The target is the N-terminal domain of a DsbD-like thiol:disulfide interchange protein from Deinococcus. The site is a pair of strands carrying two cysteines and several hydrophobic side chains, flanked by loops.

Target sequence: MRHLARPLSLCLLLAVGAAQAVGTAQAAAPAGQTATLSVIFGLRDLLVNRDAPNTVRLTTPWGQVSGAVNGPPHLDAKYREYYGRVRPLSLQVRVPPGTRPGLYPASLSARLFTCNQHRGLCIQREAKVPVSLQVVAVGETGQDRPLRLTDASLAPPGRWR

The starting design, a 63-residue minibinder: MKIIKLSELPYYEKKYGVKFKEFEKNDFRIIYLAESKDYHYNAEYDLKLKVVYLFRLPKEENQ

In silico complex, binder last:
Amino acid sequence: MRHLARPLSLCLLLAVGAAQAVGTAQAAAPAGQTATLSVIFGLRDLLVNRDAPNTVRLTTPWGQVSGAVNGPPHLDAKYREYYGRVRPLSLQVRVPPGTRPGLYPASLSARLFTCNQHRGLCIQREAKVPVSLQVVAVGETGQDRPLRLTDASLAPPGRWR
Amino acid sequence: MKIIKLSELPYYEKKYGVKFKEFEKNDFRIIYLAESKDYHYNAEYDLKLKVVYLFRLPKEENQ
Repeated sequence: MRHLARPLSLCLLLAVGAAQAVGTAQAAAPAGQTATLSVIFGLRDLLVNRDAPNTVRLTTPWGQVSGAVNGPPHLDAKYREYYGRVRPLSLQVRVPPGTRPGLYPASLSARLFTCNQHRGLCIQREAKVPVSLQVVAVGETGQDRPLRLTDASLAPPGRWR
Repeated sequence: MKIIKLSELPYYEKKYGVKFKEFEKNDFRIIYLAESKDYHYNAEYDLKLKVVYLFRLPKEENQ
């Protein structure tokens, strides 16, 4: 009777399937034009404090851009210090004239002052997420892929040593 | 949320009637927790900036 090495191959397939990669968030534009990255917040248990210095910043080879964290207040009046939801952001990056077509690395950094509403733990939480900037030839259409930040995207500081 | 000095934390302990206890510490911050009947309180001391971020969260009903 042969070894059951084939079941290990099936387990590898399941691991690949479970780790199905969502494509890297991407913003596309021709040289000399503006690429726009959409950032969408899908927070479930985390509340973002409205009175705190929350930051979202995209660092690119050509500079940094920041987005304002905003949204409607929480519908329950006792939680009015917190957003009910965080409004999506559009981060605009000018691609320098003369930039060669290709993919350029960028990084989105978020620092949010958050509470887990069920656990009562309030701390700064951070995300640092790779973003792709696609420079396309004039007249070509690139692919925009929004960045979704969820509870799982946000970690307490110092865990990313 | 309030941004305070660590030296101000005893004032807020008196004001809220709570005692902050260390919950977690690393190279970047110390997190203190406290609670009263109606609120969770968190004091996050940023060791680089030397400021405390003082959070207050109402407890859920039926607690």

All structures and binding effects here are model predictions, not experimental findings. Each mutant is compared with the working design, the best so far. Swapped residues belong to the binder, and the residues they contact belong to the target.

Asn26Thr changes a second-strand residue that only grazes Pro157 and Gly158. Predicted binding is unchanged. Threonine just brushes Gly158, so this position probably contributes little.

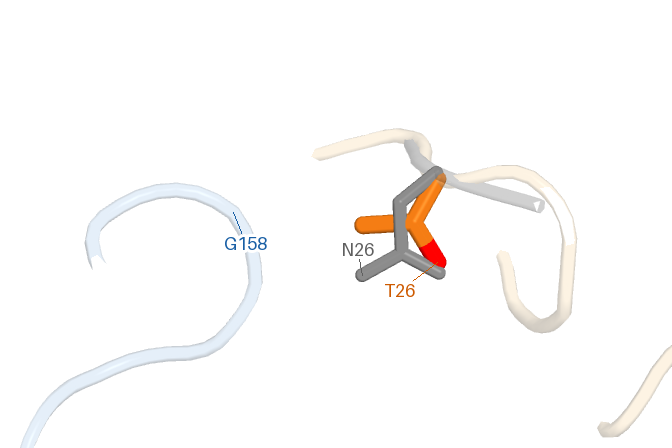
Asn26Thr near Gly158, with the old binder laid onto the new pose, the old side chain gray, the new one orange and the target blue. These views use one predicted model apiece and draw its polar contacts as dashes; the text goes by what most predictions agree on, which may be fewer bonds.

Asn26Tyr/Glu44Gln pairs that position with a fourth-strand glutamate, which lies against Ile123 and Gln124 and hydrogen-bonds to the latter's backbone and side chain. The modelled interaction is about as strong as before. Tyrosine rests on Pro157, while glutamine keeps the side-chain bond but loses the backbone bond and Ile123. Gains and losses may cancel.

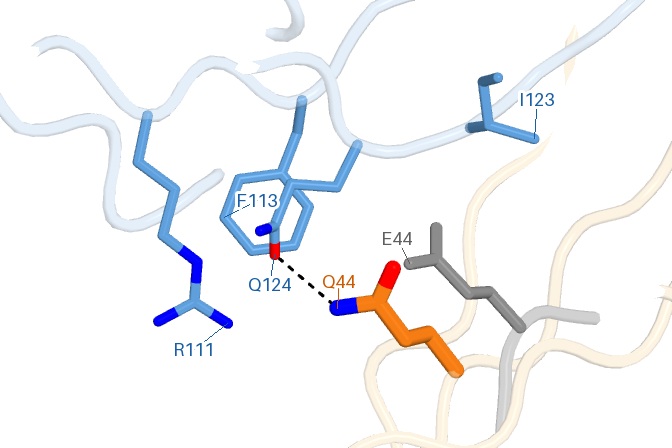
Glu44Gln with target Arg111, Phe113, Ile123 and Gln124.

Met1Lys replaces the N-terminal residue, which nestles against Ala52 and Phe113 and bonds to Glu81 through its backbone. This mutant is a far poorer predicted binder. Lysine only skims Asn49, Asp51 and Glu81, and the binder's Phe55 loses Cys122 and Ile123. A charged tip probably suits this hydrophobic spot badly, unsettling nearby packing.

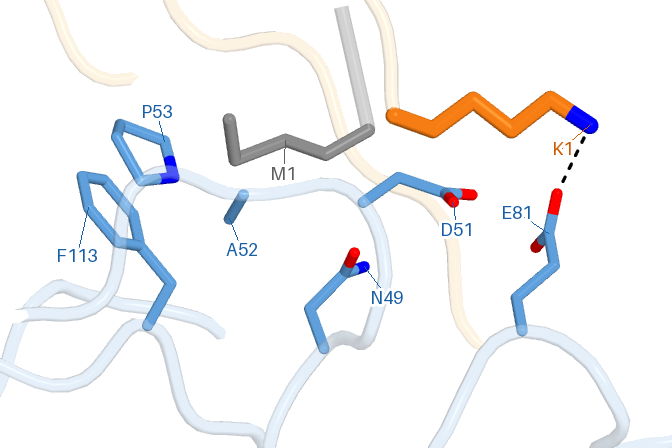
Met1Lys with target Asn49, Asp51, Ala52, Pro53, Glu81 and Phe113.

Lys59Gln alters a loop residue whose backbone hydrogen-bonds to Lys78. Predicted binding stays level. Glutamine keeps that bond, which needs no particular side chain.

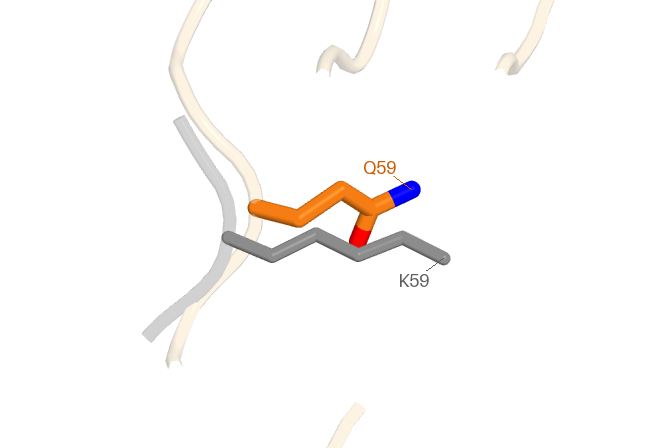
Lys59Gln, with no target residue close enough to draw.

His40Tyr swaps a fourth-strand ring that sits against Gly120. The modelled interaction holds steady. Tyrosine covers the same glycine, apparently an equivalent job.

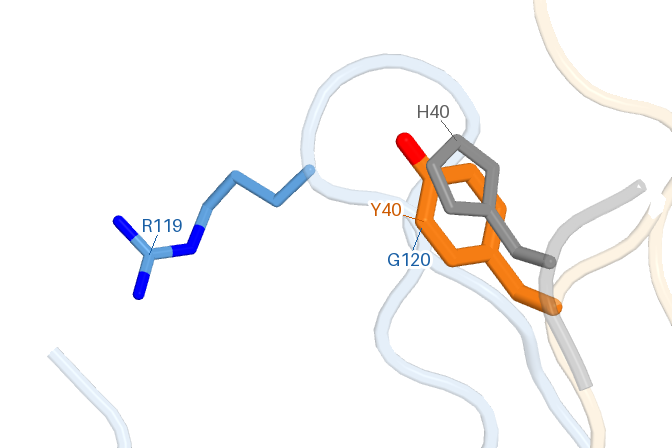
His40Tyr with target Arg119 and Gly120.

Leu57Tyr changes a fifth-strand leucine enclosed by Tyr79, Tyr82, Cys115, Gly120 and Cys122. Predicted binding is sharply reduced. Tyrosine reaches Leu47 and Gln117 but leaves Gly120, while the binder's Glu60 loses His118 and its Met1 loses the Glu81 bond. The ring is probably too bulky for this pocket, so reaching more residues does not mean fitting better.

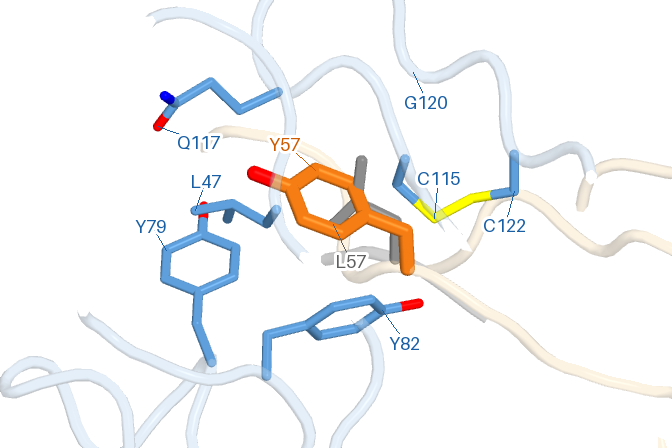
Leu57Tyr with target Leu47, Tyr79, Tyr82, Cys115, Gln117, Gly120 and Cys122.

Ile3Leu/His40Gln changes the first-strand contact with Pro53 and the ring over Gly120. The modelled interaction gets weaker. Leucine finds no lasting partner, glutamine still meets Gly120, and the binder's Met1 loses its Glu81 bond. Neither swap can be singled out, especially as binder Ile3 loses Pro53 in earlier mutants at no predicted cost.

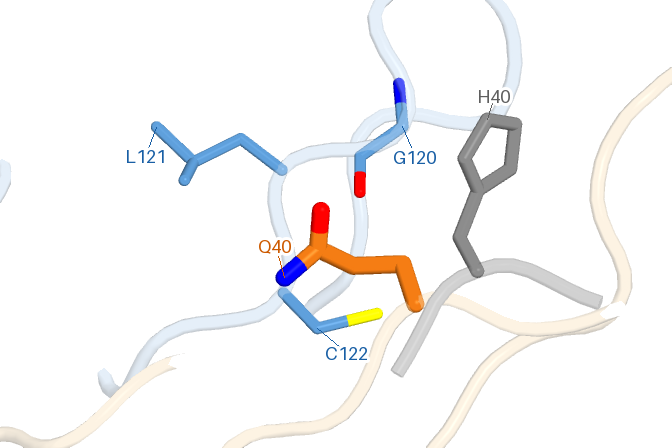
His40Gln with target Gly120, Leu121 and Cys122.

Glu61Arg reverses the charge of a loop residue in faint contact with Lys78. The result is a better predicted binder and becomes the working design. Arginine sits near the like-charged Lys78, which hardly explains the gain, though the binder's Tyr53 picks up a hydrogen bond to Arg111.

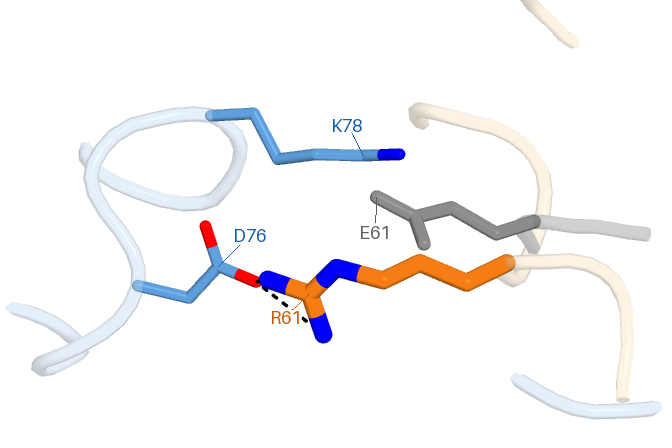
Glu61Arg with target Asp76 and Lys78.

Arg29Tyr/Arg56Lys replaces a third-strand arginine, currently against Trp160, and a fifth-strand one with a salt bridge to Glu81 and a backbone bond to Tyr82. Predicted binding is improved, and both swaps carry forward. Tyr29 lies on Ile123, Pro156 and Pro157, and Lys56 keeps only the backbone bond. The binder's Phe28 also gains Pro157, and its Asp46 bonds to Gln124. Aromatic rings pair well with prolines, a plausible reason, but neither swap is tested alone.

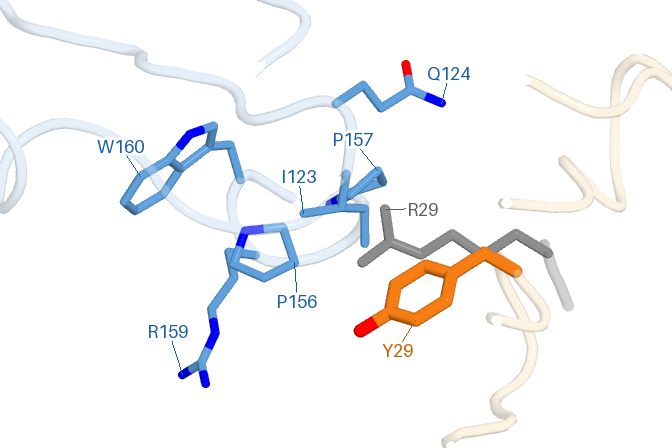
Arg29Tyr with target Ile123, Gln124, Pro156, Pro157, Arg159 and Trp160.

Glu60Met removes a loop glutamate that touches and hydrogen-bonds to His118. There is no real change in predicted binding. Methionine lies along Gln117 and His118, perhaps replacing the bond with packing.

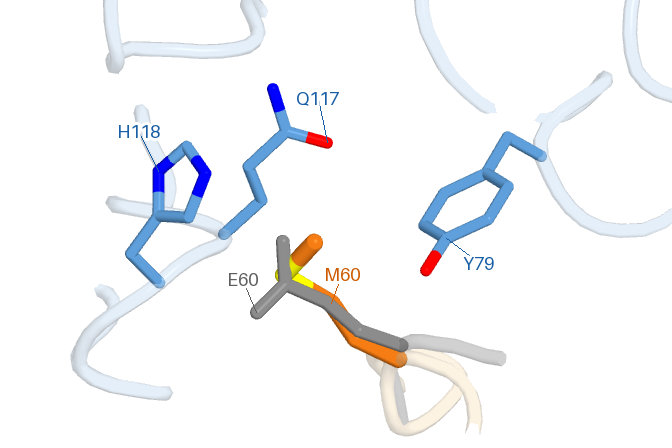
Glu60Met with target Tyr79, Gln117 and His118.

Ile31Leu reshapes a third-strand side chain resting on Leu121 and Ile123. The modelled interaction gets stronger, making this the working design. Leucine itself only brushes Leu121, Cys122 and Ile123, but the binder's Leu33 now meets Leu121. The benefit may be indirect, through neighbors settling better.

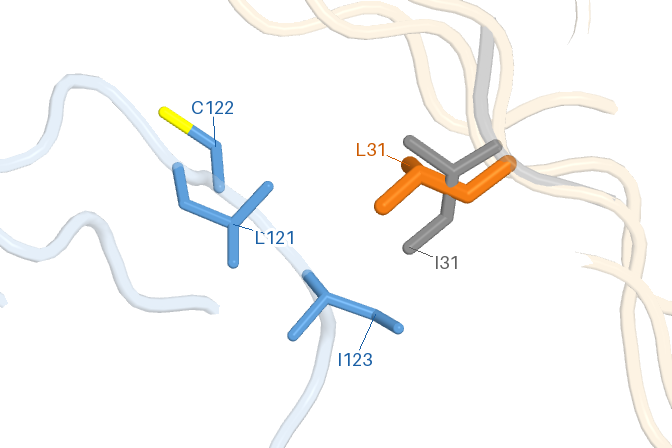
Ile31Leu with target Leu121, Cys122 and Ile123.

Phe55Gly strips out a fifth-strand ring covering Phe113, Cys115, Cys122 and Ile123. This is a poorer predicted binder. Glycine holds none of those contacts, and the binder's Leu57 loses Cys122. A new salt bridge from binder Asp46 to Arg111 apparently cannot make up for the uncovered hydrophobic surface.

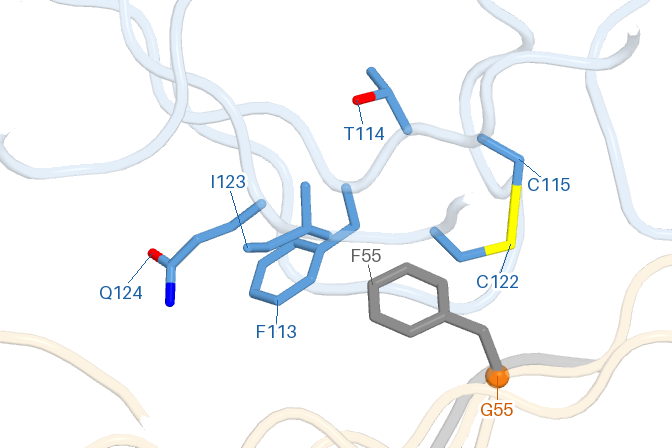
Phe55Gly with target Phe113, Thr114, Cys115, Cys122, Ile123 and Gln124.

Phe55Tyr adds a hydroxyl to that same ring. Predicted binding is much the same. Tyrosine keeps the packing and adds a hydrogen bond to the Gln124 backbone, suggesting that the ring is what counts.

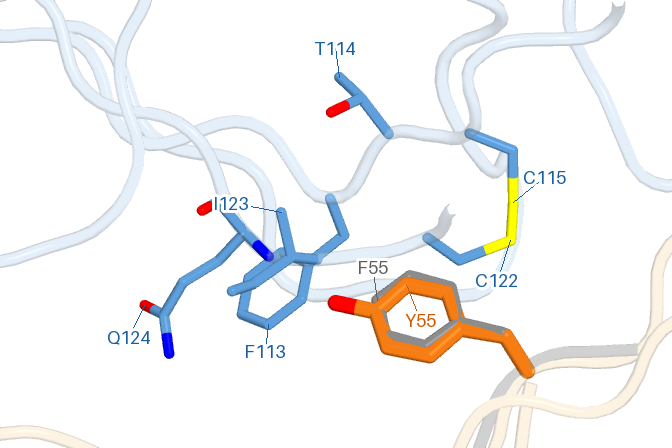
Phe55Tyr with target Phe113, Thr114, Cys115, Cys122, Ile123 and Gln124.

Asn42Asp changes a fourth-strand amide that bonds to the backbones of Gly120 and Cys122 and touches Leu121 and Cys122. The mutant is an equally good predicted binder. Aspartate, lacking the amide's hydrogen donor, keeps only the bond and contact with Cys122, which seems to suffice.

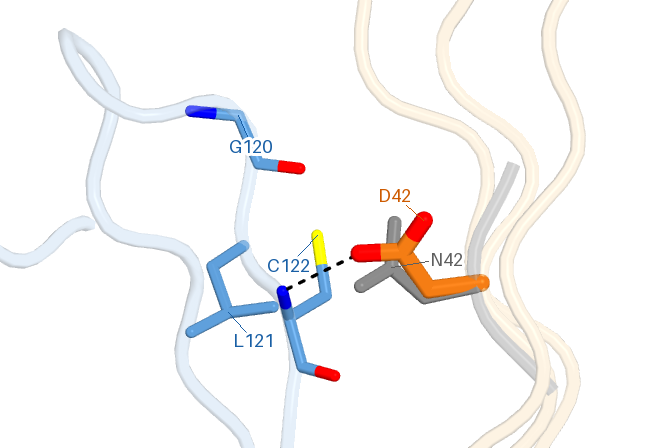
Asn42Asp with target Gly120, Leu121 and Cys122.

Glu44Met replaces the glutamate that touches Ile123 and bonds to Gln124. The modelled interaction is essentially unaltered. Methionine lies against Ile123, Gln124 and Pro157, possibly offsetting the loss of its own hydrogen bonds and that of binder Asp46.

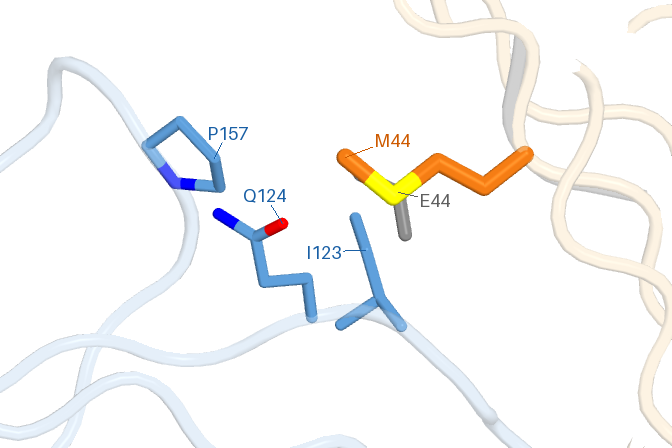
Glu44Met with target Ile123, Gln124 and Pro157.

Arg61Gln removes the arginine beside Lys78, which by now also forms a salt bridge with Asp76. Predicted binding is unchanged. Glutamine merely grazes Lys78, so the bridge may be worth little, or be offset by repulsion from that lysine.

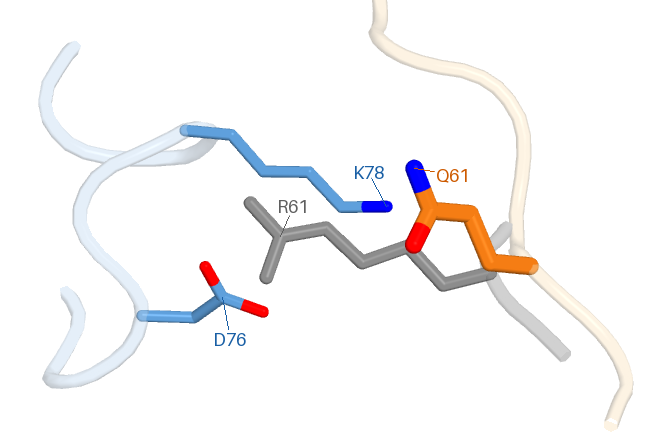
Arg61Gln with target Asp76 and Lys78.

Ser36Asp alters a loop residue with no persistent target contact. The modelled interaction neither strengthens nor weakens. Aspartate also stays clear of the target, which likely explains why.

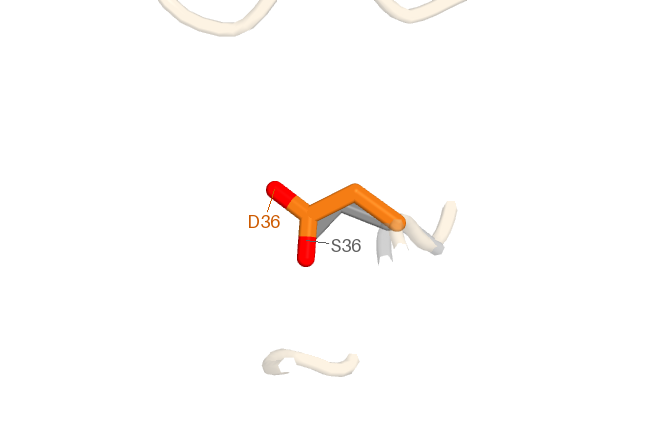
Ser36Asp, with no target residue close enough to draw.

Glu44Gln/Arg61Glu changes both the Gln124 partner and the arginine bridging to Asp76. Predicted binding stays comparable. Gln44 keeps its packing and the bond to the Gln124 backbone, while Glu61 only skims Lys78. Restoring the original glutamate here has no clear cost, which cautions against treating Arg61 as essential.

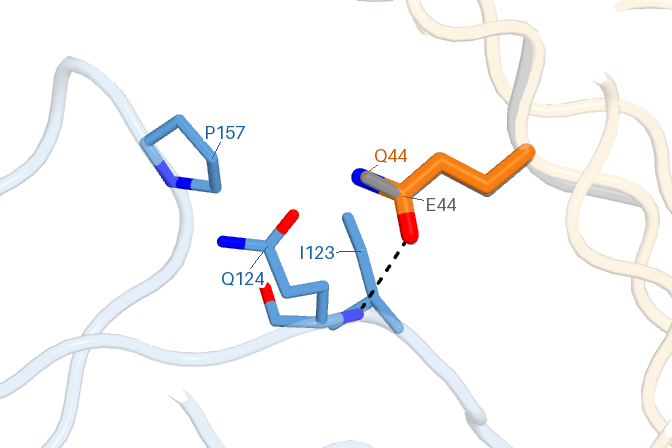
Glu44Gln with target Ile123, Gln124 and Pro157.

Glu44Gln/Glu60Met replaces the glutamates bonded to Gln124 and His118. This mutant is neither a better nor a poorer predicted binder. Gln44 retains the bond to the target backbone and Met60 lies along Gln117 and His118, so neither negative charge appears necessary.

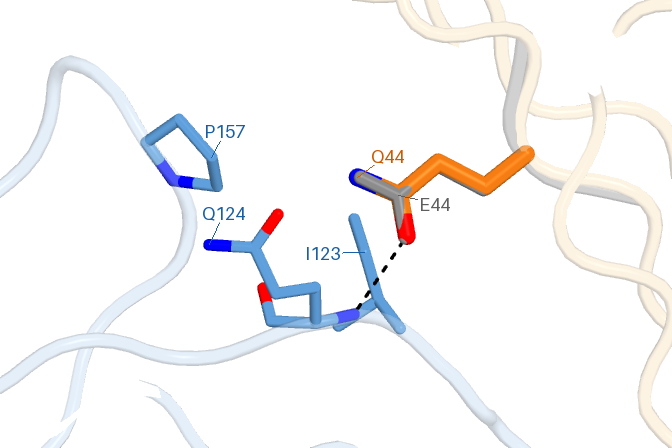
Glu44Gln with target Ile123, Gln124 and Pro157.

The best design overall is Arg29Tyr/Ile31Leu/Arg56Lys/Glu61Arg, a far better predicted binder than the start, with a confidently modelled interface.

Final sequence: MKIIKLSELPYYEKKYGVKFKEFEKNDFYILYLAESKDYHYNAEYDLKLKVVYLFKLPKERNQ

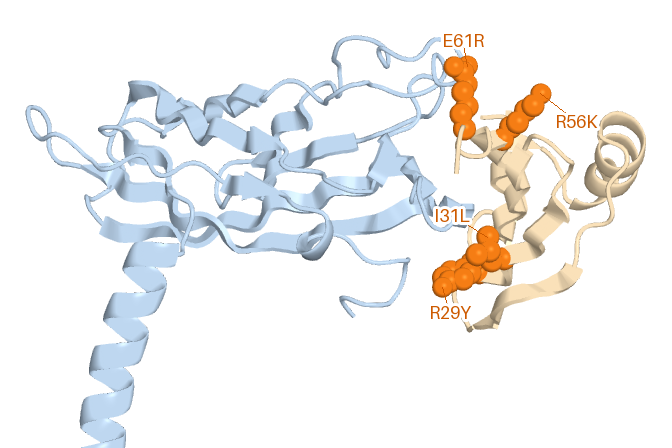
The final complex, target pale blue and binder pale orange, with side chains that differ from the start as orange spheres.

The predictions favor a binder that fits closely over the hydrophobic surface around the target's cysteines. That means leucine at binder position 57, in the pocket by target Tyr79 and Tyr82, an aromatic ring at 55 over target Phe113 and Ile123, and methionine at 1 against target Ala52 and Phe113. They also favor leucine over isoleucine at 31, and Tyr29 facing the target's prolines, at least alongside Lys56.

The binder's backbone at 56, 58 and 59 supplies hydrogen bonds to the target's Lys78 to Tyr82 loop. Binder positions 26, 36, 42, 44 and 59 to 61 are more forgiving, and the side-chain hydrogen bonds and salt bridges tested there matter little to predicted binding. The swaps to avoid are lysine at 1, a bulky ring at 57, glycine at 55 and the Ile3Leu/His40Gln pair.